Designing a nanobody against the S-protein homolog from Linum tenue

Target sequence: MIIIMARPSDSMAAAVYITNLLSEEILTVHCQSKDDDLGGHAVAVGATYHWDFGTNLRTLFWCKLAIEDKRIFFVAYDDDSREPGFGSWAACDDRLYGMPQDRLPFLKALWT

Starting nanobody, numbered sequentially along the chain: QVQLVETGGGLVQAGGSLRLSCVASGGLSSVDVMGWFRQAPGKERDFVAGILIRIGQAYYQDSVKGRFTISRDNAKNTVYLQMNSLKPEDTAVYYCKADVEVSPYTVEKEEVWGRGTLVTVSS

In silico complex, binder last:
Amino acid sequence: MIIIMARPSDSMAAAVYITNLLSEEILTVHCQSKDDDLGGHAVAVGATYHWDFGTNLRTLFWCKLAIEDKRIFFVAYDDDSREPGFGSWAACDDRLYGMPQDRLPFLKALWT
Amino acid sequence: QVQLVETGGGLVQAGGSLRLSCVASGGLSSVDVMGWFRQAPGKERDFVAGILIRIGQAYYQDSVKGRFTISRDNAKNTVYLQMNSLKPEDTAVYYCKADVEVSPYTVEKEEVWGRGTLVTVSS
Repeated sequence: MIIIMARPSDSMAAAVYITNLLSEEILTVHCQSKDDDLGGHAVAVGATYHWDFGTNLRTLFWCKLAIEDKRIFFVAYDDDSREPGFGSWAACDDRLYGMPQDRLPFLKALWT
Repeated sequence: QVQLVETGGGLVQAGGSLRLSCVASGGLSSVDVMGWFRQAPGKERDFVAGILIRIGQAYYQDSVKGRFTISRDNAKNTVYLQMNSLKPEDTAVYYCKADVEVSPYTVEKEEVWGRGTLVTVSS
């Protein structure tokens, strides 16, 4: 009897992109899921941090963004999301925007 | 109160150009995002281009990238869509949309739509 292991290609592939559109500051990005901690990443102005992953209908990533003494916490990807393009985000001086491919960018969160 | 009025639609030959304008009465100071959608006969309204008003960053549907340019003129409270290299499949009613800030302390928004302007591209 041959045991067939599920391959990564048996789940849907997805990606999250976080772009630094700040005027002058380096963006610190720390994202994680229940099973994966992606660590802290410094993202230069105009640069994009991204990662690819397989989805299993329960995939959830949450992120902390930081500049100086301000922070944003948000859900960056949720398999149950009804917002197409939810894996693309732009951090701006005033706010965090979602950047879906099939509708206008939208305000996601404010710096605190 | 923000209201949107589109102008600049019309009939143009394939390969030609048009510039659409969307004037925001009440001004742009409370507008977070503006953009253009289009609806061809028998089809759903599709996204074309958007702009983050406060920083001027543009975003485009793939099918118009390189041919269309969205821009803003804060002095005139106007967002433009410059459409170059027009094709018959660009024929549609073009609608302007704005997401207006409800409060500086929340992420809630009010969506405002214009009435649309017809663009017809003949072959």

All structures and binding outcomes here are computational predictions, and none has been measured.

1. The starting nanobody is the reference, and its CDR2 residue Ile55 rests against the target's Leu21. What does the mutation Ile55 to Val do? Prediction: The modelled interface is essentially unchanged, and the reference stays. The shorter valine contacts the target's Cys92 instead, so one hydrophobic contact seems to substitute for another.

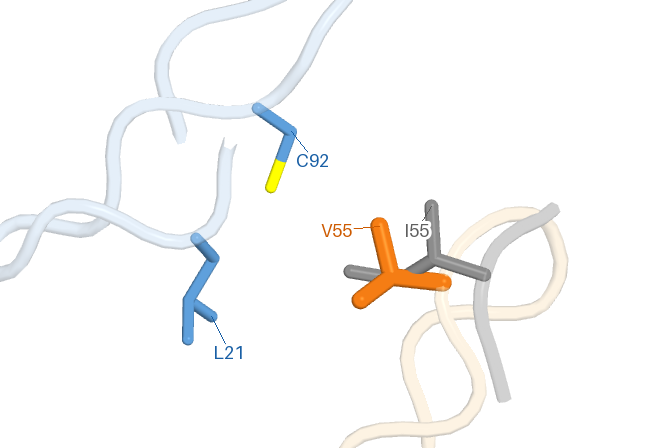
Ile55 to Val beside the target's Leu21 and Cys92, with the old side chain gray, the new one orange and target residues blue. Each close-up shows one of several predicted models, with close polar atoms joined by dashes; a bond that most other predictions lack is treated as absent in the text.

2. The binder's Gly50, in CDR2, just grazes the target's Leu104. What follows from Gly50 to Glu? Prediction: The modelled interface deteriorates, and the candidate is dropped. It has no reliable binding pose. Glutamate probably brings both bulk and an unpaired charge to a tight spot beside a hydrophobic side chain.

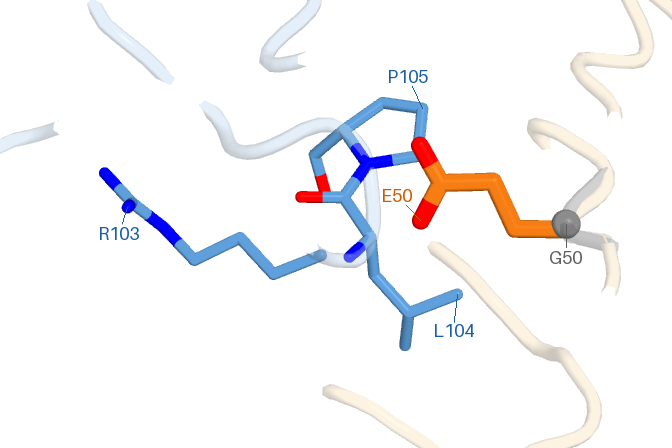
Gly50 to Glu, overlaid on the reference pose, with the target's Arg103, Leu104 and Pro105.

3. Gly35, in the binder's CDR1, also makes only glancing contact with the target's Leu104. How does Gly35 to Pro fare? Prediction: The modelled interface deteriorates sharply, so glycine stays. The candidate cannot be placed on the target with confidence. Proline restricts the backbone and lacks an amide hydrogen, which may disturb the nanobody strand beneath the binding surface.

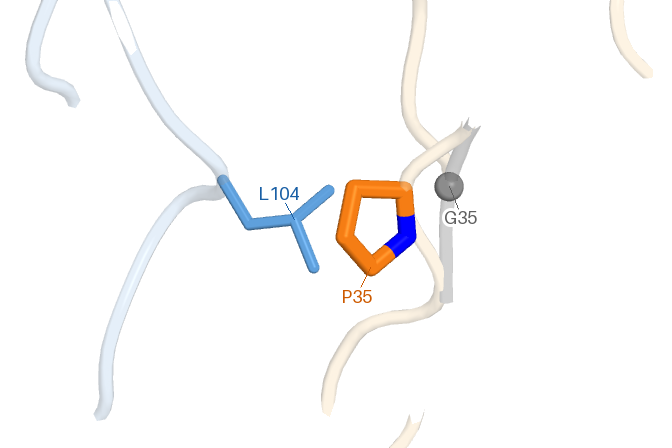
Gly35 to Pro, overlaid on the reference pose, with the target's Leu104.

4. In CDR2, the binder's Leu52 lies against the target's Tyr97 and Pro105. What is the effect of Leu52 to Pro? Prediction: The mutation makes the modelled interface deteriorate and is not kept. The binding pose becomes uncertain. Proline is nonpolar too, but it probably cannot reach as far toward these rings, and it may bend the loop.

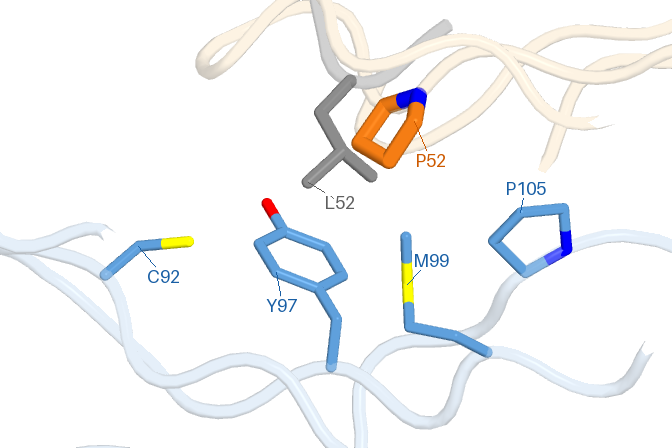
Leu52 to Pro among the target's Cys92, Tyr97, Met99 and Pro105.

5. The binder's Asp32, in CDR1, forms a salt bridge with the target's Arg95, while its Thr106, in CDR3, brushes the target's Leu107 and Leu110. What happens with Asp32 to Tyr and Thr106 to Lys together? Prediction: The modelled interface deteriorates, and neither mutation is retained. No dependable pose emerges. Losing an acidic partner for Arg95 is a plausible cause, as is putting a charge near the leucines, but this candidate cannot separate the two.

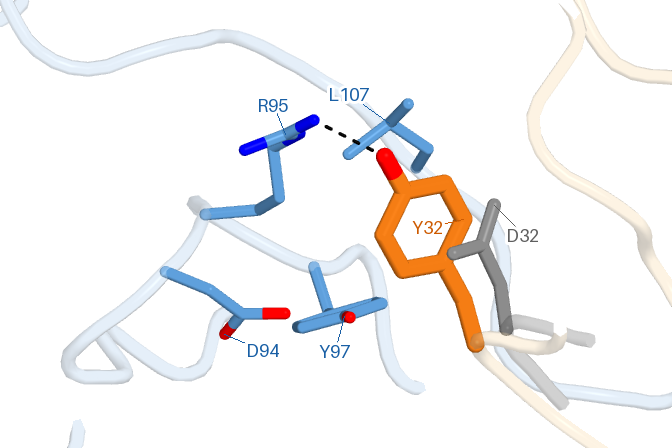
Asp32 to Tyr with the target's Asp94, Arg95, Tyr97 and Leu107.

6. What does Leu52 to Phe do to the binder's contact with the target's Tyr97 and Pro105? Prediction: A large deterioration of the modelled interface leaves the reference in place. The candidate's position on the target is uncertain. An aromatic ring can pair well with tyrosine or proline, but here it may be too broad and rigid for the space leucine fills.

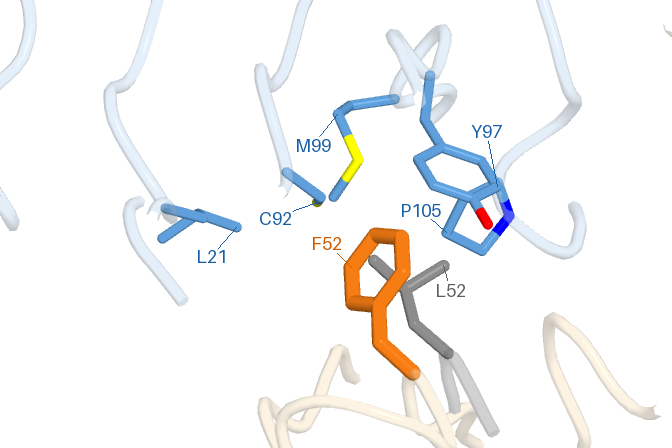
Leu52 to Phe with the target's Leu21, Cys92, Tyr97, Met99 and Pro105.

7. Leu52 to Ile puts an isomer of the binder's leucine next to the target's Tyr97 and Pro105. How does the interface respond? Prediction: The modelled interface deteriorates, and leucine remains. There is no trustworthy pose to inspect. Isoleucine has the same volume but branches closer to the backbone, which suggests that shape matters here as well as hydrophobicity.

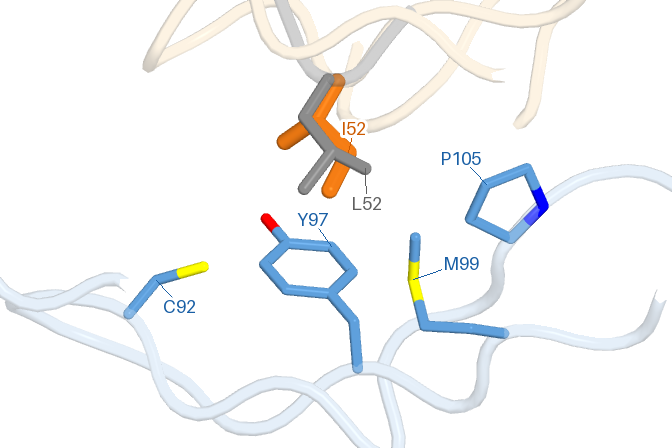
Leu52 to Ile near the target's Cys92, Tyr97, Met99 and Pro105.

8. What comes of Leu52 to Val, a shorter side chain where the binder meets the target's Tyr97 and Pro105? Prediction: The modelled interface deteriorates greatly, and the candidate is set aside. Again the pose is unresolved. Valine branches early like isoleucine and is also smaller, so it may leave a gap as well as fitting awkwardly.

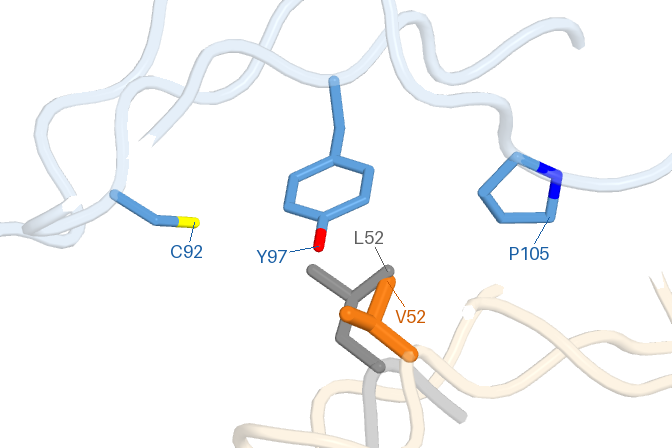
Leu52 to Val with the target's Cys92, Tyr97 and Pro105.

9. The binder's Val33, in CDR1, nestles against the target's Tyr97, Leu104 and Pro105, and its Thr106 lightly touches the target's Leu107 and Leu110. What do Val33 to Trp and Thr106 to Ile do together? Prediction: With this pair the modelled interface deteriorates severely, and both are discarded. The candidate finds no convincing pose. Tryptophan could well overcrowd the space valine occupies, though the mutation at 106 may also contribute.

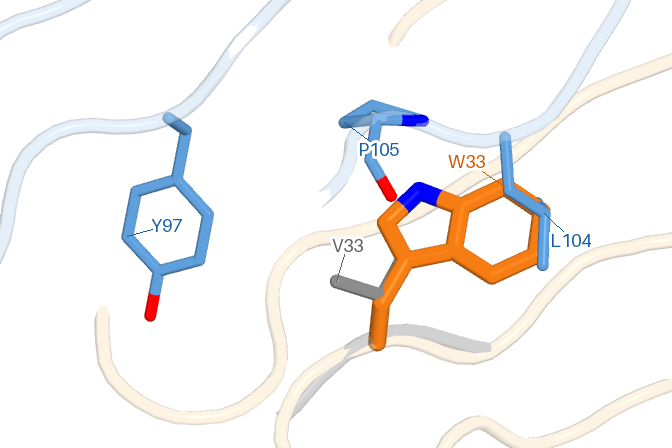
Val33 to Trp, overlaid on the reference pose, with the target's Tyr97, Leu104 and Pro105.

10. Glu101, in the binder's CDR3, makes a salt bridge with the target's Arg95. What is the result of Glu101 to Lys? Prediction: The modelled interface deteriorates steeply, so glutamate is kept. No binding pose is well supported. Reversing the charge probably turns attraction to Arg95 into repulsion, in a region where the binder's Arg54 already places a positive charge.

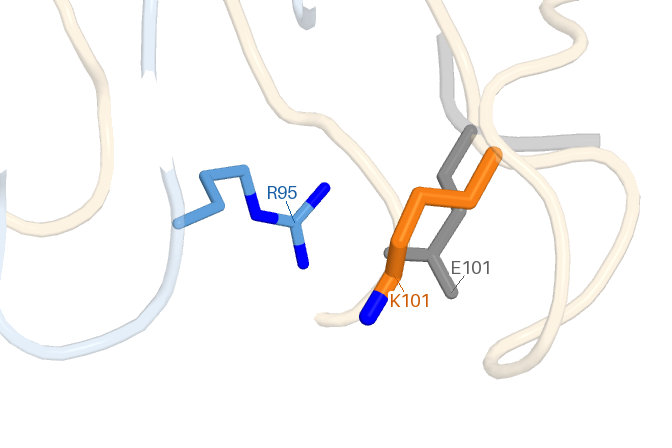
Glu101 to Lys and the target's Arg95.

11. The binder's Gln57, in CDR2, contacts the target's Leu21, while its Val102, in CDR3, has no consistent target contact. How do Gln57 to Tyr and Val102 to Ile fare together? Prediction: The modelled interface improves, and this candidate becomes the reference. Tyr57 lies against both Leu21 and Met99 of the target, and the binder's Tyr59 gains a hydrogen bond to that methionine's backbone. Ile102 still makes no lasting contact. An aromatic ring covering nonpolar side chains is a plausible explanation, but neither mutation is tested alone.

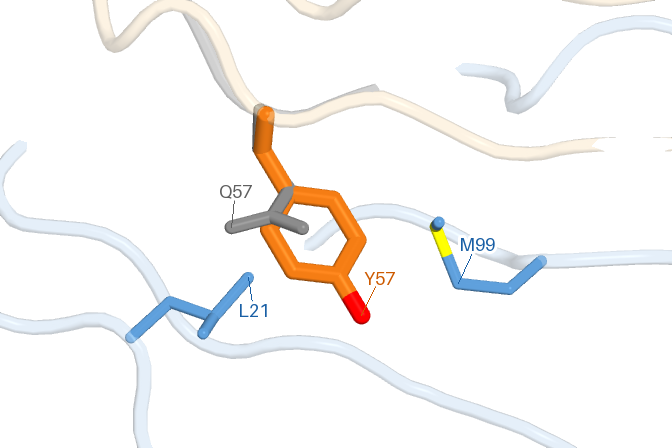
Gln57 to Tyr with the target's Leu21 and Met99.

12. Lys109, in the binder's CDR3, has no regular contact with the target. What does Lys109 to Gln bring? Prediction: The result is an improved modelled interface and a new reference, which also carries Tyr57 and Ile102. Gln109 settles against the target's Leu107. A neutral side chain may sit more easily beside leucine, and removing a positive charge may also suit a surface that bears the target's Arg95.

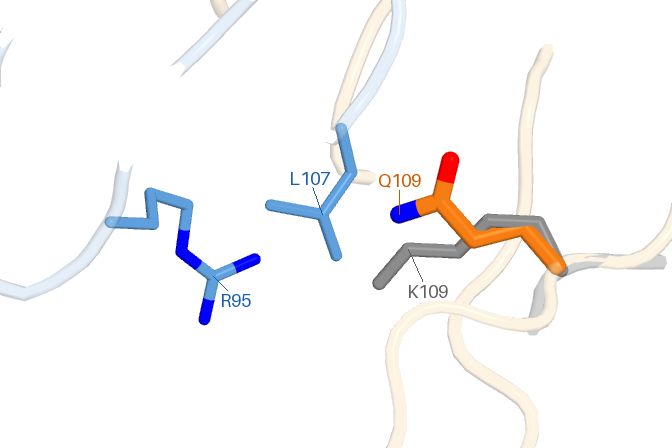
Lys109 to Gln with the target's Arg95 and Leu107.

13. In this reference, the binder's Leu52 still contacts the target's Tyr97 and Pro105. What does Leu52 to Phe do in this setting? Prediction: The modelled interface deteriorates markedly, and the mutation is rejected. Phe52 keeps those contacts and also reaches the target's Cys92 and Met99, but its neighbors rearrange. The binder's Asp32 loses its salt bridge to the target's Arg95 and its hydrogen bond to the target's Tyr97, and the binder's Arg54 no longer rests on Arg95.

That arginine instead forms hydrogen bonds with the backbone of the binder's Ser103 and Pro104, and a salt bridge with Glu101, a pairing seen at the start but absent from this reference. The larger ring seems to shift the fit at a cost these new contacts do not repay.

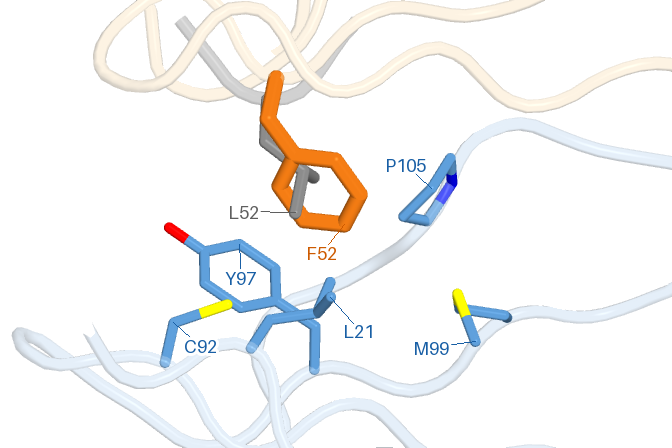
Leu52 to Phe among the target's Leu21, Cys92, Tyr97, Met99 and Pro105.

14. The binder's Thr106 only skims the target's Leu107 and Leu110. What happens with Thr106 to Tyr alone? Prediction: The modelled interface deteriorates heavily, so threonine stays. Tyr106 grazes only Leu110. The binder's Glu101 gains a salt bridge with the target's Arg95, while its Arg54 loses contact with that residue. These small shifts do not explain so large an effect. Both earlier candidates mutated at 106 also lose ground, so threonine may help shape CDR3.

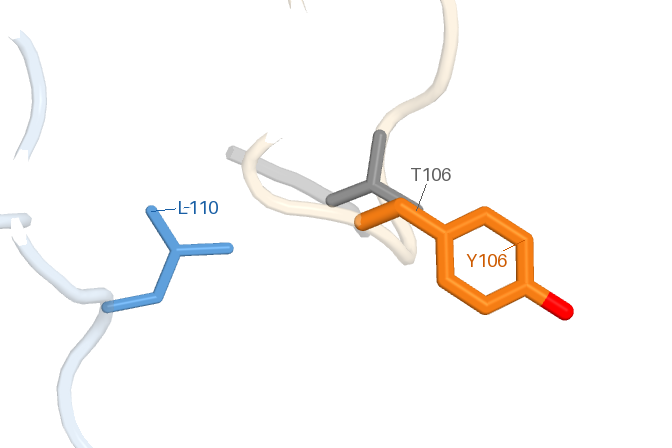
Thr106 to Tyr beside the target's Leu110.

15. The binder's Tyr59, in CDR2, hydrogen-bonds to the backbone of the target's Met99 and Pro100 and lies against both residues and Pro105. What does Tyr59 to Phe, which removes the hydroxyl, do? Prediction: The modelled interface deteriorates, and the reference is retained. Phe59 still touches Met99 and Pro105, but the hydrogen bonds and the Pro100 contact disappear, and the binder's Tyr57 loses touch with Met99. The hydroxyl appears to hold this part of CDR2 against the target's loop.

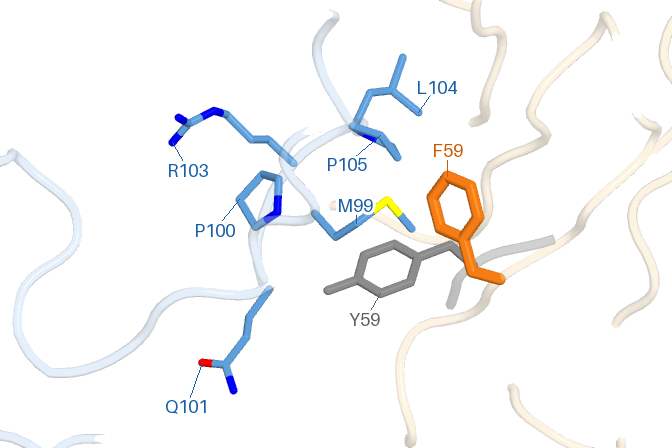
Tyr59 to Phe with the target's Met99, Pro100, Gln101, Arg103, Leu104 and Pro105.

16. Asp99, in the binder's CDR3, makes marginal contact with the target's Leu104 and Pro105. What is the outcome of Asp99 to Asn? Prediction: The modelled interface improves, making this candidate the reference. Asn99 forms a hydrogen bond to the backbone of the target's Pro105, and the binder's Glu101 regains its salt bridge with the target's Arg95. The likely reason is that asparagine can donate a hydrogen bond to a backbone carbonyl, which charged aspartate cannot, while sparing a nonpolar patch a charge.

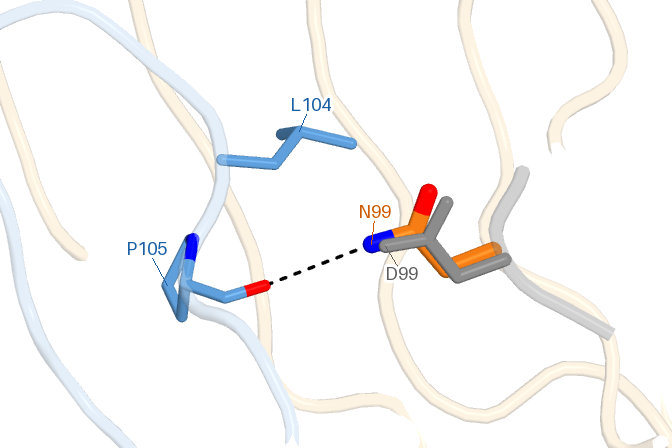
Asp99 to Asn with the target's Leu104 and Pro105.

The best design overall combines Gln57 to Tyr, Asp99 to Asn, Val102 to Ile and Lys109 to Gln. Its modelled interface is greatly improved over the start and is predicted with confidence.

Final nanobody: QVQLVETGGGLVQAGGSLRLSCVASGGLSSVDVMGWFRQAPGKERDFVAGILIRIGYAYYQDSVKGRFTISRDNAKNTVYLQMNSLKPEDTAVYYCKANVEISPYTVEQEEVWGRGTLVTVSS

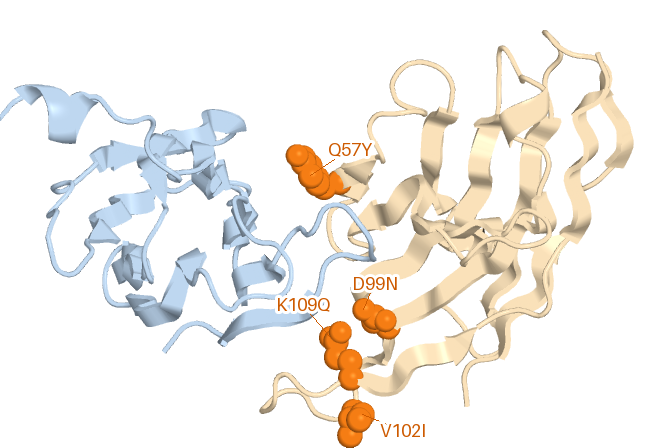
The whole final complex, with the target pale blue, the binder pale orange and the side chains that differ from the start as orange spheres.

For this target, the predictions favor a close nonpolar fit around its Tyr97, Leu104 and Pro105. The binder supplies this with Val33 and Leu52, and leucine outperforms every replacement tried at 52. Its framework residues Phe37 and Phe47 cover the target's Arg103 and Leu104, and its Val107 meets the target's Leu107 and Ala109, though these positions are never varied.

Around that core, the predictions favor acidic binder residues at 32 and 101 facing the target's Arg95, with the clearer evidence at 101. They favor hydrogen-bond donors toward the target's backbone, namely the binder's Tyr59 and Asn99, and a neutral glutamine at binder position 109. Tyrosine at 57 appears to suit the target's Leu21 and Met99, although it is only tested alongside Ile102. Position 55 accepts isoleucine or valine.

The changes to avoid in the binder, on these predictions, are a positive charge at 101, loss of the Tyr59 hydroxyl, proline at 35, glutamate at 50, any of the tested reshapings of Leu52, and a bulky ring at 106 or possibly 33.